Substitutions in a minibinder designed against valyl-tRNA synthetase

The target was valyl-tRNA synthetase from Ectothiorhodospiraceae.

Target sequence, possibly a single domain of the enzyme: MKMTREYGEGQNIITAYGGGGVQVNQVAHHESVVVLPDQLIPQWPVSRVDDLKLEALEPVLALSPEIVLLGTGPTLRWPPREVLYAIRAQGIGLEVMDTSAACRTYNIVMGEGRRVAAVLLIPG

Starting binder sequence: MEEVIREFERRFRRQLRKFPRVGNGDPEQILRDFGTVSKFVIGYFAREFVKEKYPDASPEEQERLAQRLIEAGKKVIEEEYKELVKRLSQ

Backbone model:
């Protein structure tokens, strides 16, 4: 994938959430997806927060986000403690919320020019 | 300092007003999202604003300044929530 980034243009924007999916730049995703301003990881392999392991997040953390927003599905659910502590021990901000709130928070934080990663769980 | 607080309030209000509609038009979900989003965003924006305006201040002083901005921003959240309720009832 070519990595071309322009100020305020070409950035990933979450445009809808509902109907079993998330729409990023008018492209629908019905499986979990990770959204960053300049990158997208579709078909992310975890659908339920209870199954989340640190290994699944390693590709996301390697992209050096300033903050990770974990959208846990239609309701707030906490990840396993070992995952939560391991991310925070690396000095990376981690916020946990339901996926609808995560989508809105991502757009606001991304609009301020911050390198945010929204890890959006979509249960199948 | 009061001028800095007013600048923070203006910028924070502008960001809250960009609160986009994502998903369906369910007013109850939109209001719940506003609550969740504003609680996170106020702290995040306050600390980033302080780092921008006072980069040479110690971490302890930066946090004290951020807490002052957070307190001021609570009024902004309340005002914008009331405005959102009005819009959703039309």
């Amino acid at each position: 994938m070519k990595m071309t980034r322009e100020y305020g243009e070409g950035q990933n924007i979450i445009t809808a959430y509902g109907g079993g999916g998330v729409q990023v730049n008018q492209v629908a995703h019905h499986e979990s997806v990770v959204v960053l301003p300049d990158q997208l990881i579709p078909q992310w392999p975890v659908s339920r927060v209870d199954d989340l392991k640190l290994e699944a997040l390693e590709p996301v953390l390697a992209l050096s986000p300033e903050i990770v927003l974990l959208g846990t599905g239609p309701t707030l659910r906490w990840p396993p403690r070992e995952v939560l502590y391991a991310i925070r021990a690396q000095g990376i901000g981690l916020e946990v919320m339901d996926t609808s709130a995560a989508c809105r928070t991502y757009n606001i934080v991304m609009g301020e020019g911050r390198r945010v990663a929204a890890v959006l769980l979509i249960p199948g | 300092m009061e001028e800095v607080i007013r600048e923070f309030e203006r910028r924070f209000r502008r960001q809250l007003r960009k609160f986009p509609r994502v998903g369906n038009g369910d007013p109850e979900q939109i209001l719940r999202d506003f609550g969740t989003v504003s609680k996170f965003v106020i702290g995040y924006f306050a600390r980033e604003f302080v780092k921008e305006k006072y980069p040479d201040a110690s971490p302890e002083e930066q946090e004290r300044l951020a807490q002052r901005l957070i307190e001021a921003g609570k009024k902004v959240i309340e005002e914008e929530y009331k405005e959102l309720v009005k819009r959703l009832s039309q």

All structures and effects on binding described here were computed predictions, and none was measured in a laboratory.

When p.Phe19Ile was made in the first helix, the binder was predicted to bind the target better. Binder Phe19 had rested against target Arg104, whereas Ile19 formed a backbone hydrogen bond to that residue and packed against target Ile108. The smaller, branched side chain may have fitted this nonpolar part of the target helix more comfortably. Binder Asp33 also gained contact with target Ala101, while binder Gln15 lost its packing against target Glu112. This candidate became the parent sequence, the design on which further substitutions were made.

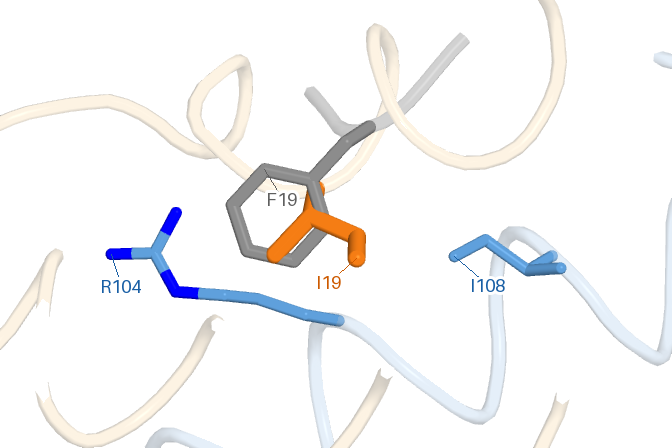
The p.Phe19Ile substitution, with the old side chain in gray, the new one in orange, and target Arg104 and Ile108 in blue. These views use one predicted model apiece and draw its polar contacts as dashes; some don't hold up in repeat predictions, and the text doesn't count them.

In the presence of p.Asn24Gly + p.Glu48Leu, predicted binding appeared greatly enhanced. Binder position 24, in the loop between the first two helices, only grazed the target as either residue. In the second helix, binder Glu48 had formed a salt bridge with target Arg114, and Leu48 packed against that arginine instead, while binder Tyr44 ceased to. Binder Phe40 and Val41 picked up contacts with target Ile67 and Ile108, respectively. Glycine may have eased the loop's turn, and leucine may have suited the arginine's aliphatic stem, but their contributions were not separated. Both were carried forward.

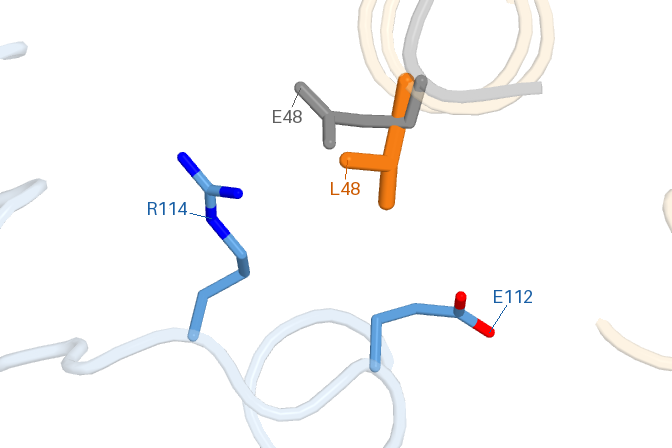
The p.Glu48Leu substitution beside target Glu112 and Arg114.

In the p.Val22Ala + p.Phe45Leu variant, the modelled interaction with the target was weakened. In the binder loop, Ala22 kept the backbone hydrogen bond and packing with target Arg104 but no longer reached target Ala16. Binder Leu45, in the second helix, lay against target Glu112 as phenylalanine had. Both substitutions removed nonpolar surface, which probably outweighed new contacts from binder Gly24 to target Arg104 and from binder Tyr44 to target Arg114. The parent sequence was retained.

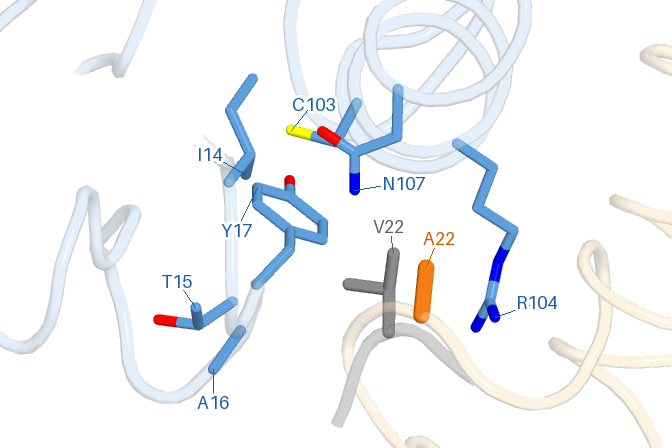
The p.Val22Ala substitution, with target residues including Ala16, Cys103 and Arg104.

Binding was examined for p.Gly23Lys, and the computed result was approximate parity with the parent sequence. Binder loop residue 23 formed main-chain hydrogen bonds with the backbone of target strand residues Thr15 and Tyr17. Such bonds need no particular side chain, which may explain why lysine was tolerated. Its added packing against target Ala16, and a backbone hydrogen bond from binder Gly24 to target Arg104, brought no evident benefit. The substitution was not adopted.

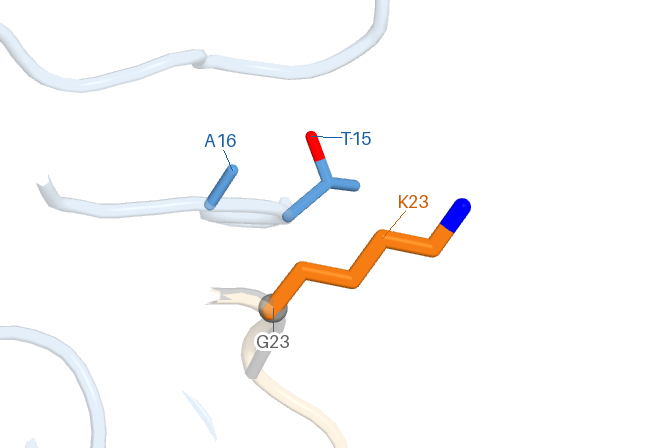
The p.Gly23Lys substitution beside target Thr15 and Ala16.

The p.Val37Asp candidate was set against the parent sequence, and its predicted binding was far inferior. Binder Val37, in the second helix, had sat against Ala101 and Thr105 of the target helix. With aspartate, the binder could not be placed reliably, so no new contacts could be read. A likely cause was the cost of stripping water from a carboxylate at a site suited to a small nonpolar group. The candidate was discarded.

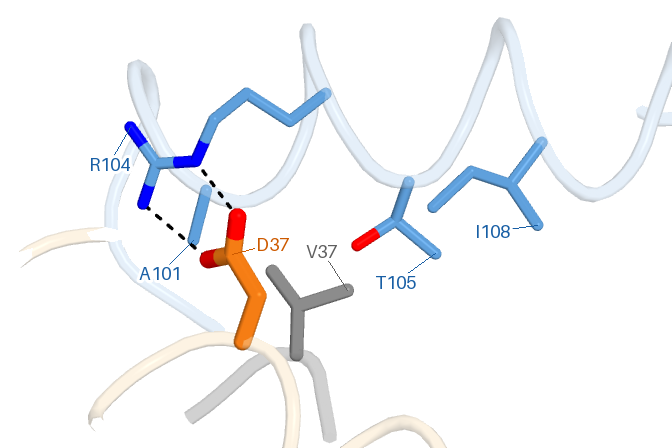
The p.Val37Asp substitution among target Ala101, Arg104, Thr105 and Ile108.

For p.Asp33Thr + p.Phe45Gln, expected affinity was sharply lowered relative to the parent sequence. In the binder's second helix, Thr33 preserved the hydrogen bond to target Ser100 and the surrounding packing but lost the salt bridge with target Arg104. Binder Gln45 only brushed target Ile108 and Glu112, giving up the ring's packing against the latter. Either loss could have been responsible, and removing the negative charge near target Asp98 evidently did not compensate. Neither substitution was kept.

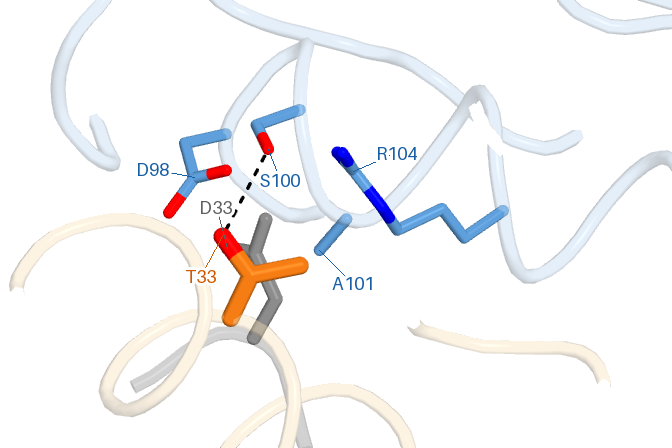
The p.Asp33Thr substitution with target Asp98, Ser100, Ala101 and Arg104.

When p.Ile19Leu + p.Phe40His was made, the binder was predicted to bind much worse. Binder Leu19 retained the contacts of isoleucine and added packing against target Arg104. Binder Phe40, in the second helix, had spanned target Ile67, Glu95 and Thr105, whereas His40 hydrogen-bonded to Glu95 and lay against Glu95 and Met97. Binder Val41 also lost its packing against target Ile108. The smaller, more polar ring seemed the likelier cause, although the pairing left this unproven. The parent sequence stood.

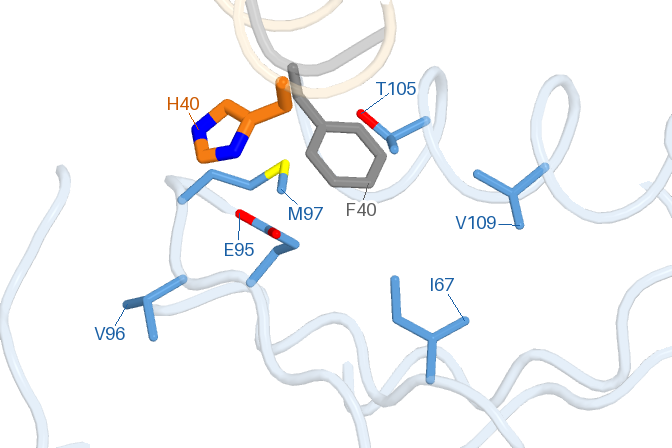
The p.Phe40His substitution, with target residues including Ile67, Glu95, Met97 and Thr105.

In the presence of p.Val22Ala + p.Asp33Leu, computed binding appeared severely diminished, and no dependable arrangement of the complex emerged. In the parent sequence, both binder residues had engaged target Arg104, Val22 through packing and a backbone hydrogen bond, and Asp33 through packing and a salt bridge. Leucine could supply neither that charge nor a side-chain hydrogen bond to target Ser100, so the pair may have loosened this region from two sides. It was not carried forward.

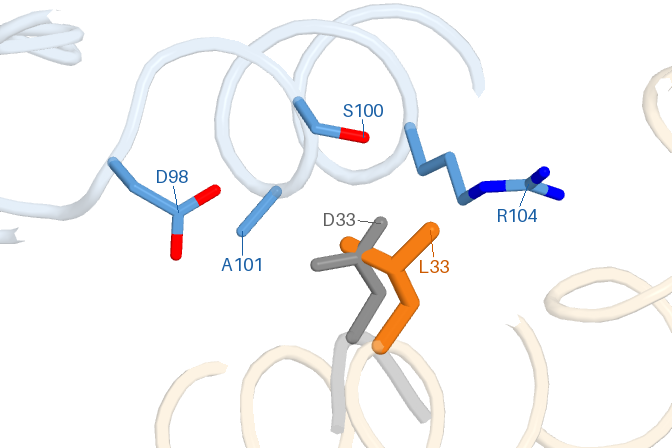
The p.Asp33Leu substitution near target Asp98, Ser100, Ala101 and Arg104.

In the p.Ile30His + p.Val37Phe variant, the predicted interaction was greatly weakened, and the binder's position became uncertain. Binder Ile30, in the second helix, had made only glancing contact with target Arg104, while binder Val37 had fitted directly against target Ala101 and Thr105. An aromatic ring there could have wedged the helices apart, though a contribution from the histidine could not be excluded. The parent sequence was unchanged.

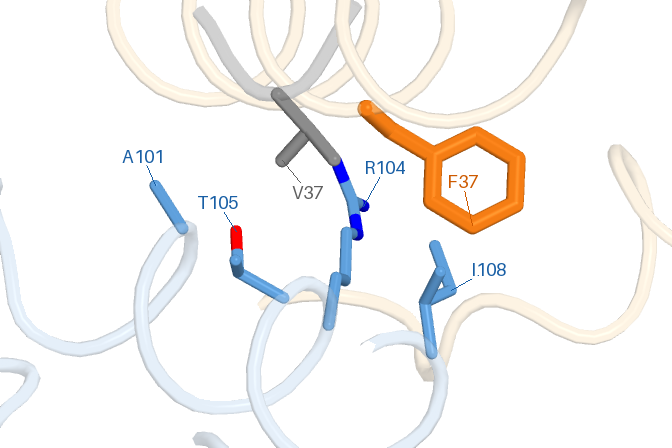
The p.Val37Phe substitution among target Ala101, Arg104, Thr105 and Ile108.

Binding was examined for p.Phe45Arg, and the modelled result was a loss relative to the parent sequence. Binder Arg45 packed against target Glu112, as phenylalanine had, and added a salt bridge to it. Ion pairs compete with hydration, and this one apparently could not replace the broad nonpolar face of the ring. That reading also fitted the losses in the candidates containing Leu45 or Gln45. Phenylalanine was retained.

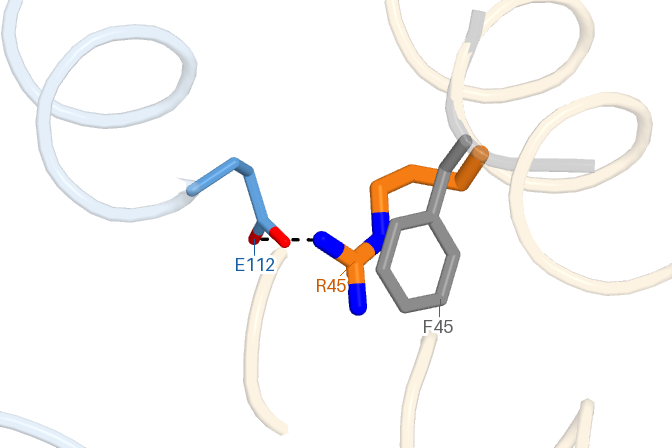
The p.Phe45Arg substitution beside target Glu112.

The p.Phe40Ile candidate was compared with the parent sequence, and its computed binding was inferior. Binder Ile40 touched target Glu95 and Met97 but gave up target Ile67 and Thr105, and binder Val41 no longer packed against target Ile108. Histidine had been accompanied by the same shift, suggesting that this position needed the reach and shape of phenylalanine, and that nonpolar character alone was insufficient. The candidate was set aside.

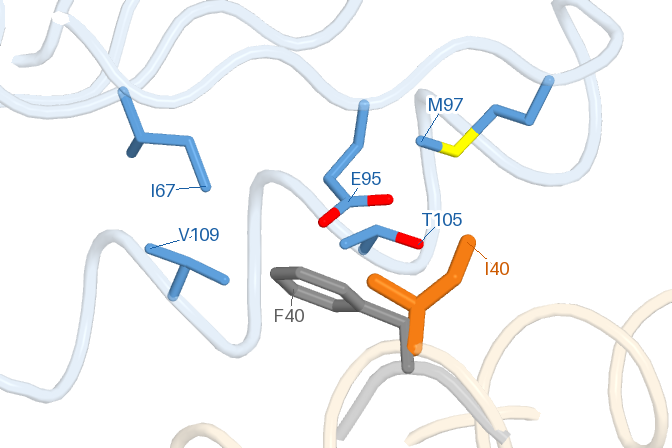
The p.Phe40Ile substitution with target Ile67, Glu95, Met97, Thr105 and Val109.

For p.Gln15Ala + p.Gly23Lys, predicted affinity was neither appreciably raised nor lowered. In the binder's first helix, Gln15 had packed against target Ile108 and hydrogen-bonded to target Glu112, whereas Ala15 scarcely reached Ile108. Binder Lys23 again kept the backbone pairing and contacted target Ala16. A new salt bridge from binder Arg11 to target Glu112, with a backbone hydrogen bond from binder Gly24 to target Arg104, may have offset the missing glutamine. The parent sequence was kept.

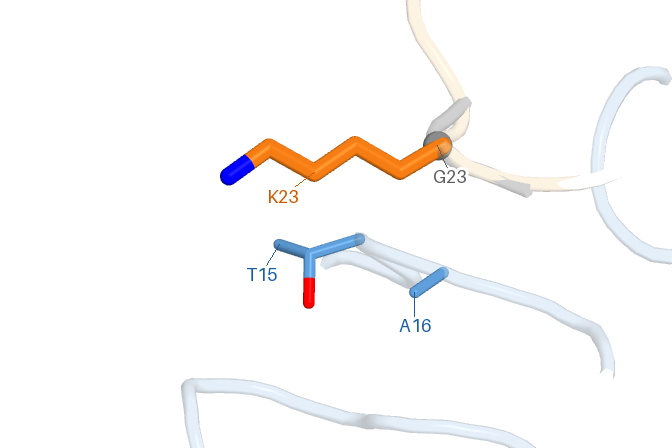
The p.Gly23Lys substitution in this candidate, with target Thr15 and Ala16.

When p.Arg11Phe was made, the binder was expected to bind the target better. Binder Arg11, in the first helix, had hardly engaged target Glu112 in the parent sequence despite their opposite charges, whereas Phe11 packed against it. Binder Gln15 also gained packing there, and binder Lys18 formed a salt bridge with that glutamate and contacted target Ile108, from which binder Val41 withdrew. The ring may have helped seat the first helix against the target. This candidate became the parent sequence.

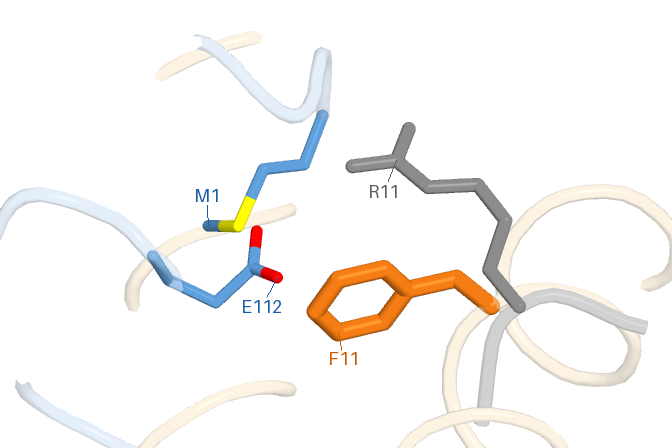
The p.Arg11Phe substitution beside target Met1 and Glu112.

In the presence of p.Gly23Lys + p.Gly24Asn, modelled binding appeared strongly diminished. Binder Lys23 made the same contacts as before, binder Asn24 remained as peripheral as glycine had been, and binder Tyr44 lost its packing against target Ile67. These contacts did not readily explain so large a loss. Because Lys23 had been tolerated in the earlier parent sequence, the restored asparagine was the more probable cause, perhaps because the loop favored a conformation most accessible to glycine. Both glycines were retained.

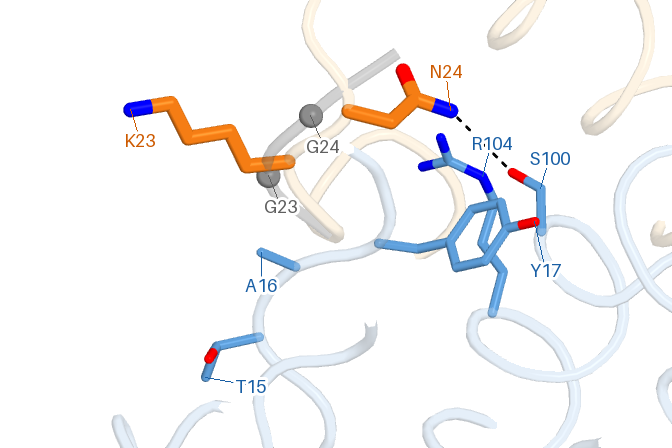
The p.Gly23Lys + p.Gly24Asn substitutions with target Thr15, Ala16, Tyr17, Ser100 and Arg104.

In the p.Gln15Lys + p.Val41Asn variant, the computed interaction was markedly weakened. Binder Lys15 replaced the hydrogen bond to target Glu112 with a salt bridge and added packing against target Ile108. However, binder Lys18 lost its own bridge to that glutamate, and binder Asp33 lost contact with target Ala101. In the second helix, binder Asn41 lightly touched target Thr105 and Ile108, as valine had, and also Val109. Competition between the lysines, or a polar amide in largely nonpolar surroundings, could have accounted for the result. The candidate was rejected.

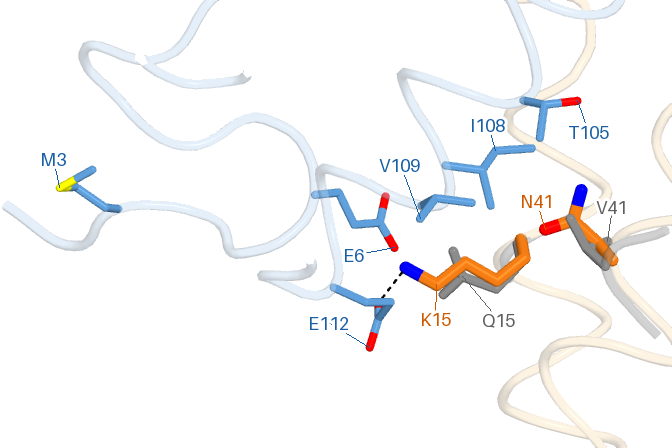
The p.Gln15Lys + p.Val41Asn substitutions, with target residues including Thr105, Ile108, Val109 and Glu112.

The p.Val37Tyr candidate was set against the parent sequence, and its predicted binding was far inferior. Binder Val37 had nestled against target Ala101 and Thr105, but tyrosine yielded no trustworthy model of the complex. Together with the aspartate and phenylalanine candidates, this suggested a tight site that accepted neither a negative charge nor aromatic bulk. Valine was retained.

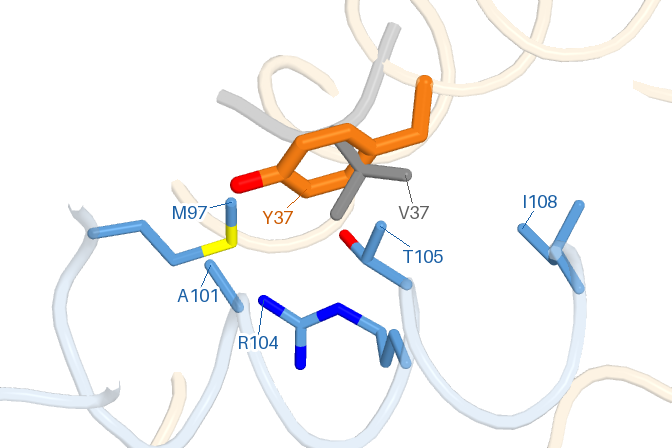
The p.Val37Tyr substitution among target Met97, Ala101, Arg104, Thr105 and Ile108.

The best design overall carried p.Arg11Phe + p.Phe19Ile + p.Asn24Gly + p.Glu48Leu. It was predicted to bind far better than the starting sequence, and its interface was modelled with confidence.

Final binder sequence: MEEVIREFERFFRRQLRKIPRVGGGDPEQILRDFGTVSKFVIGYFARLFVKEKYPDASPEEQERLAQRLIEAGKKVIEEEYKELVKRLSQ

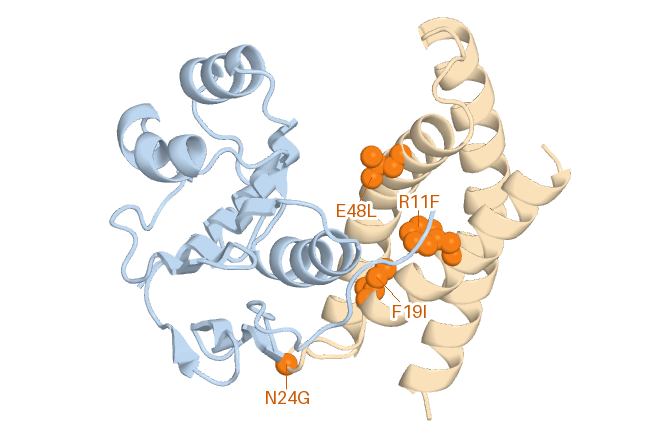
The whole final complex, with the target in pale blue, the binder in pale orange, and side chains that differ from the start as orange spheres.

The predictions favored a binder whose second helix presented a closely fitted, mostly nonpolar face. This meant a small branched residue, Val37, against target Ala101 and Thr105, a phenyl ring at position 40 across target Ile67, Glu95 and Thr105, and another at position 45 against target Ile108 and Glu112. At one end of this face, binder Asp33 supplied a carboxylate for target Ser100 and Arg104. At the other, binder Tyr44 and Leu48 packed against target Arg114. The favored loop held Val22 against target Ala16 and Arg104, paired the backbone of residue 23 with the target strand, and had glycine at position 24. In the first helix, nonpolar Phe11 and Ile19 were preferred, with binder Gln15 and Lys18 as polar partners for target Glu112.

The predictions disfavored a negative charge or a large ring at binder position 37 and every tested replacement of Phe40 or Phe45, even those adding a hydrogen bond or salt bridge. With less certainty, because the substitutions came in pairs, they also argued against shortening binder Val22, removing the charge of Asp33, placing asparagine at position 24 or 41, and adding a competing lysine at position 15.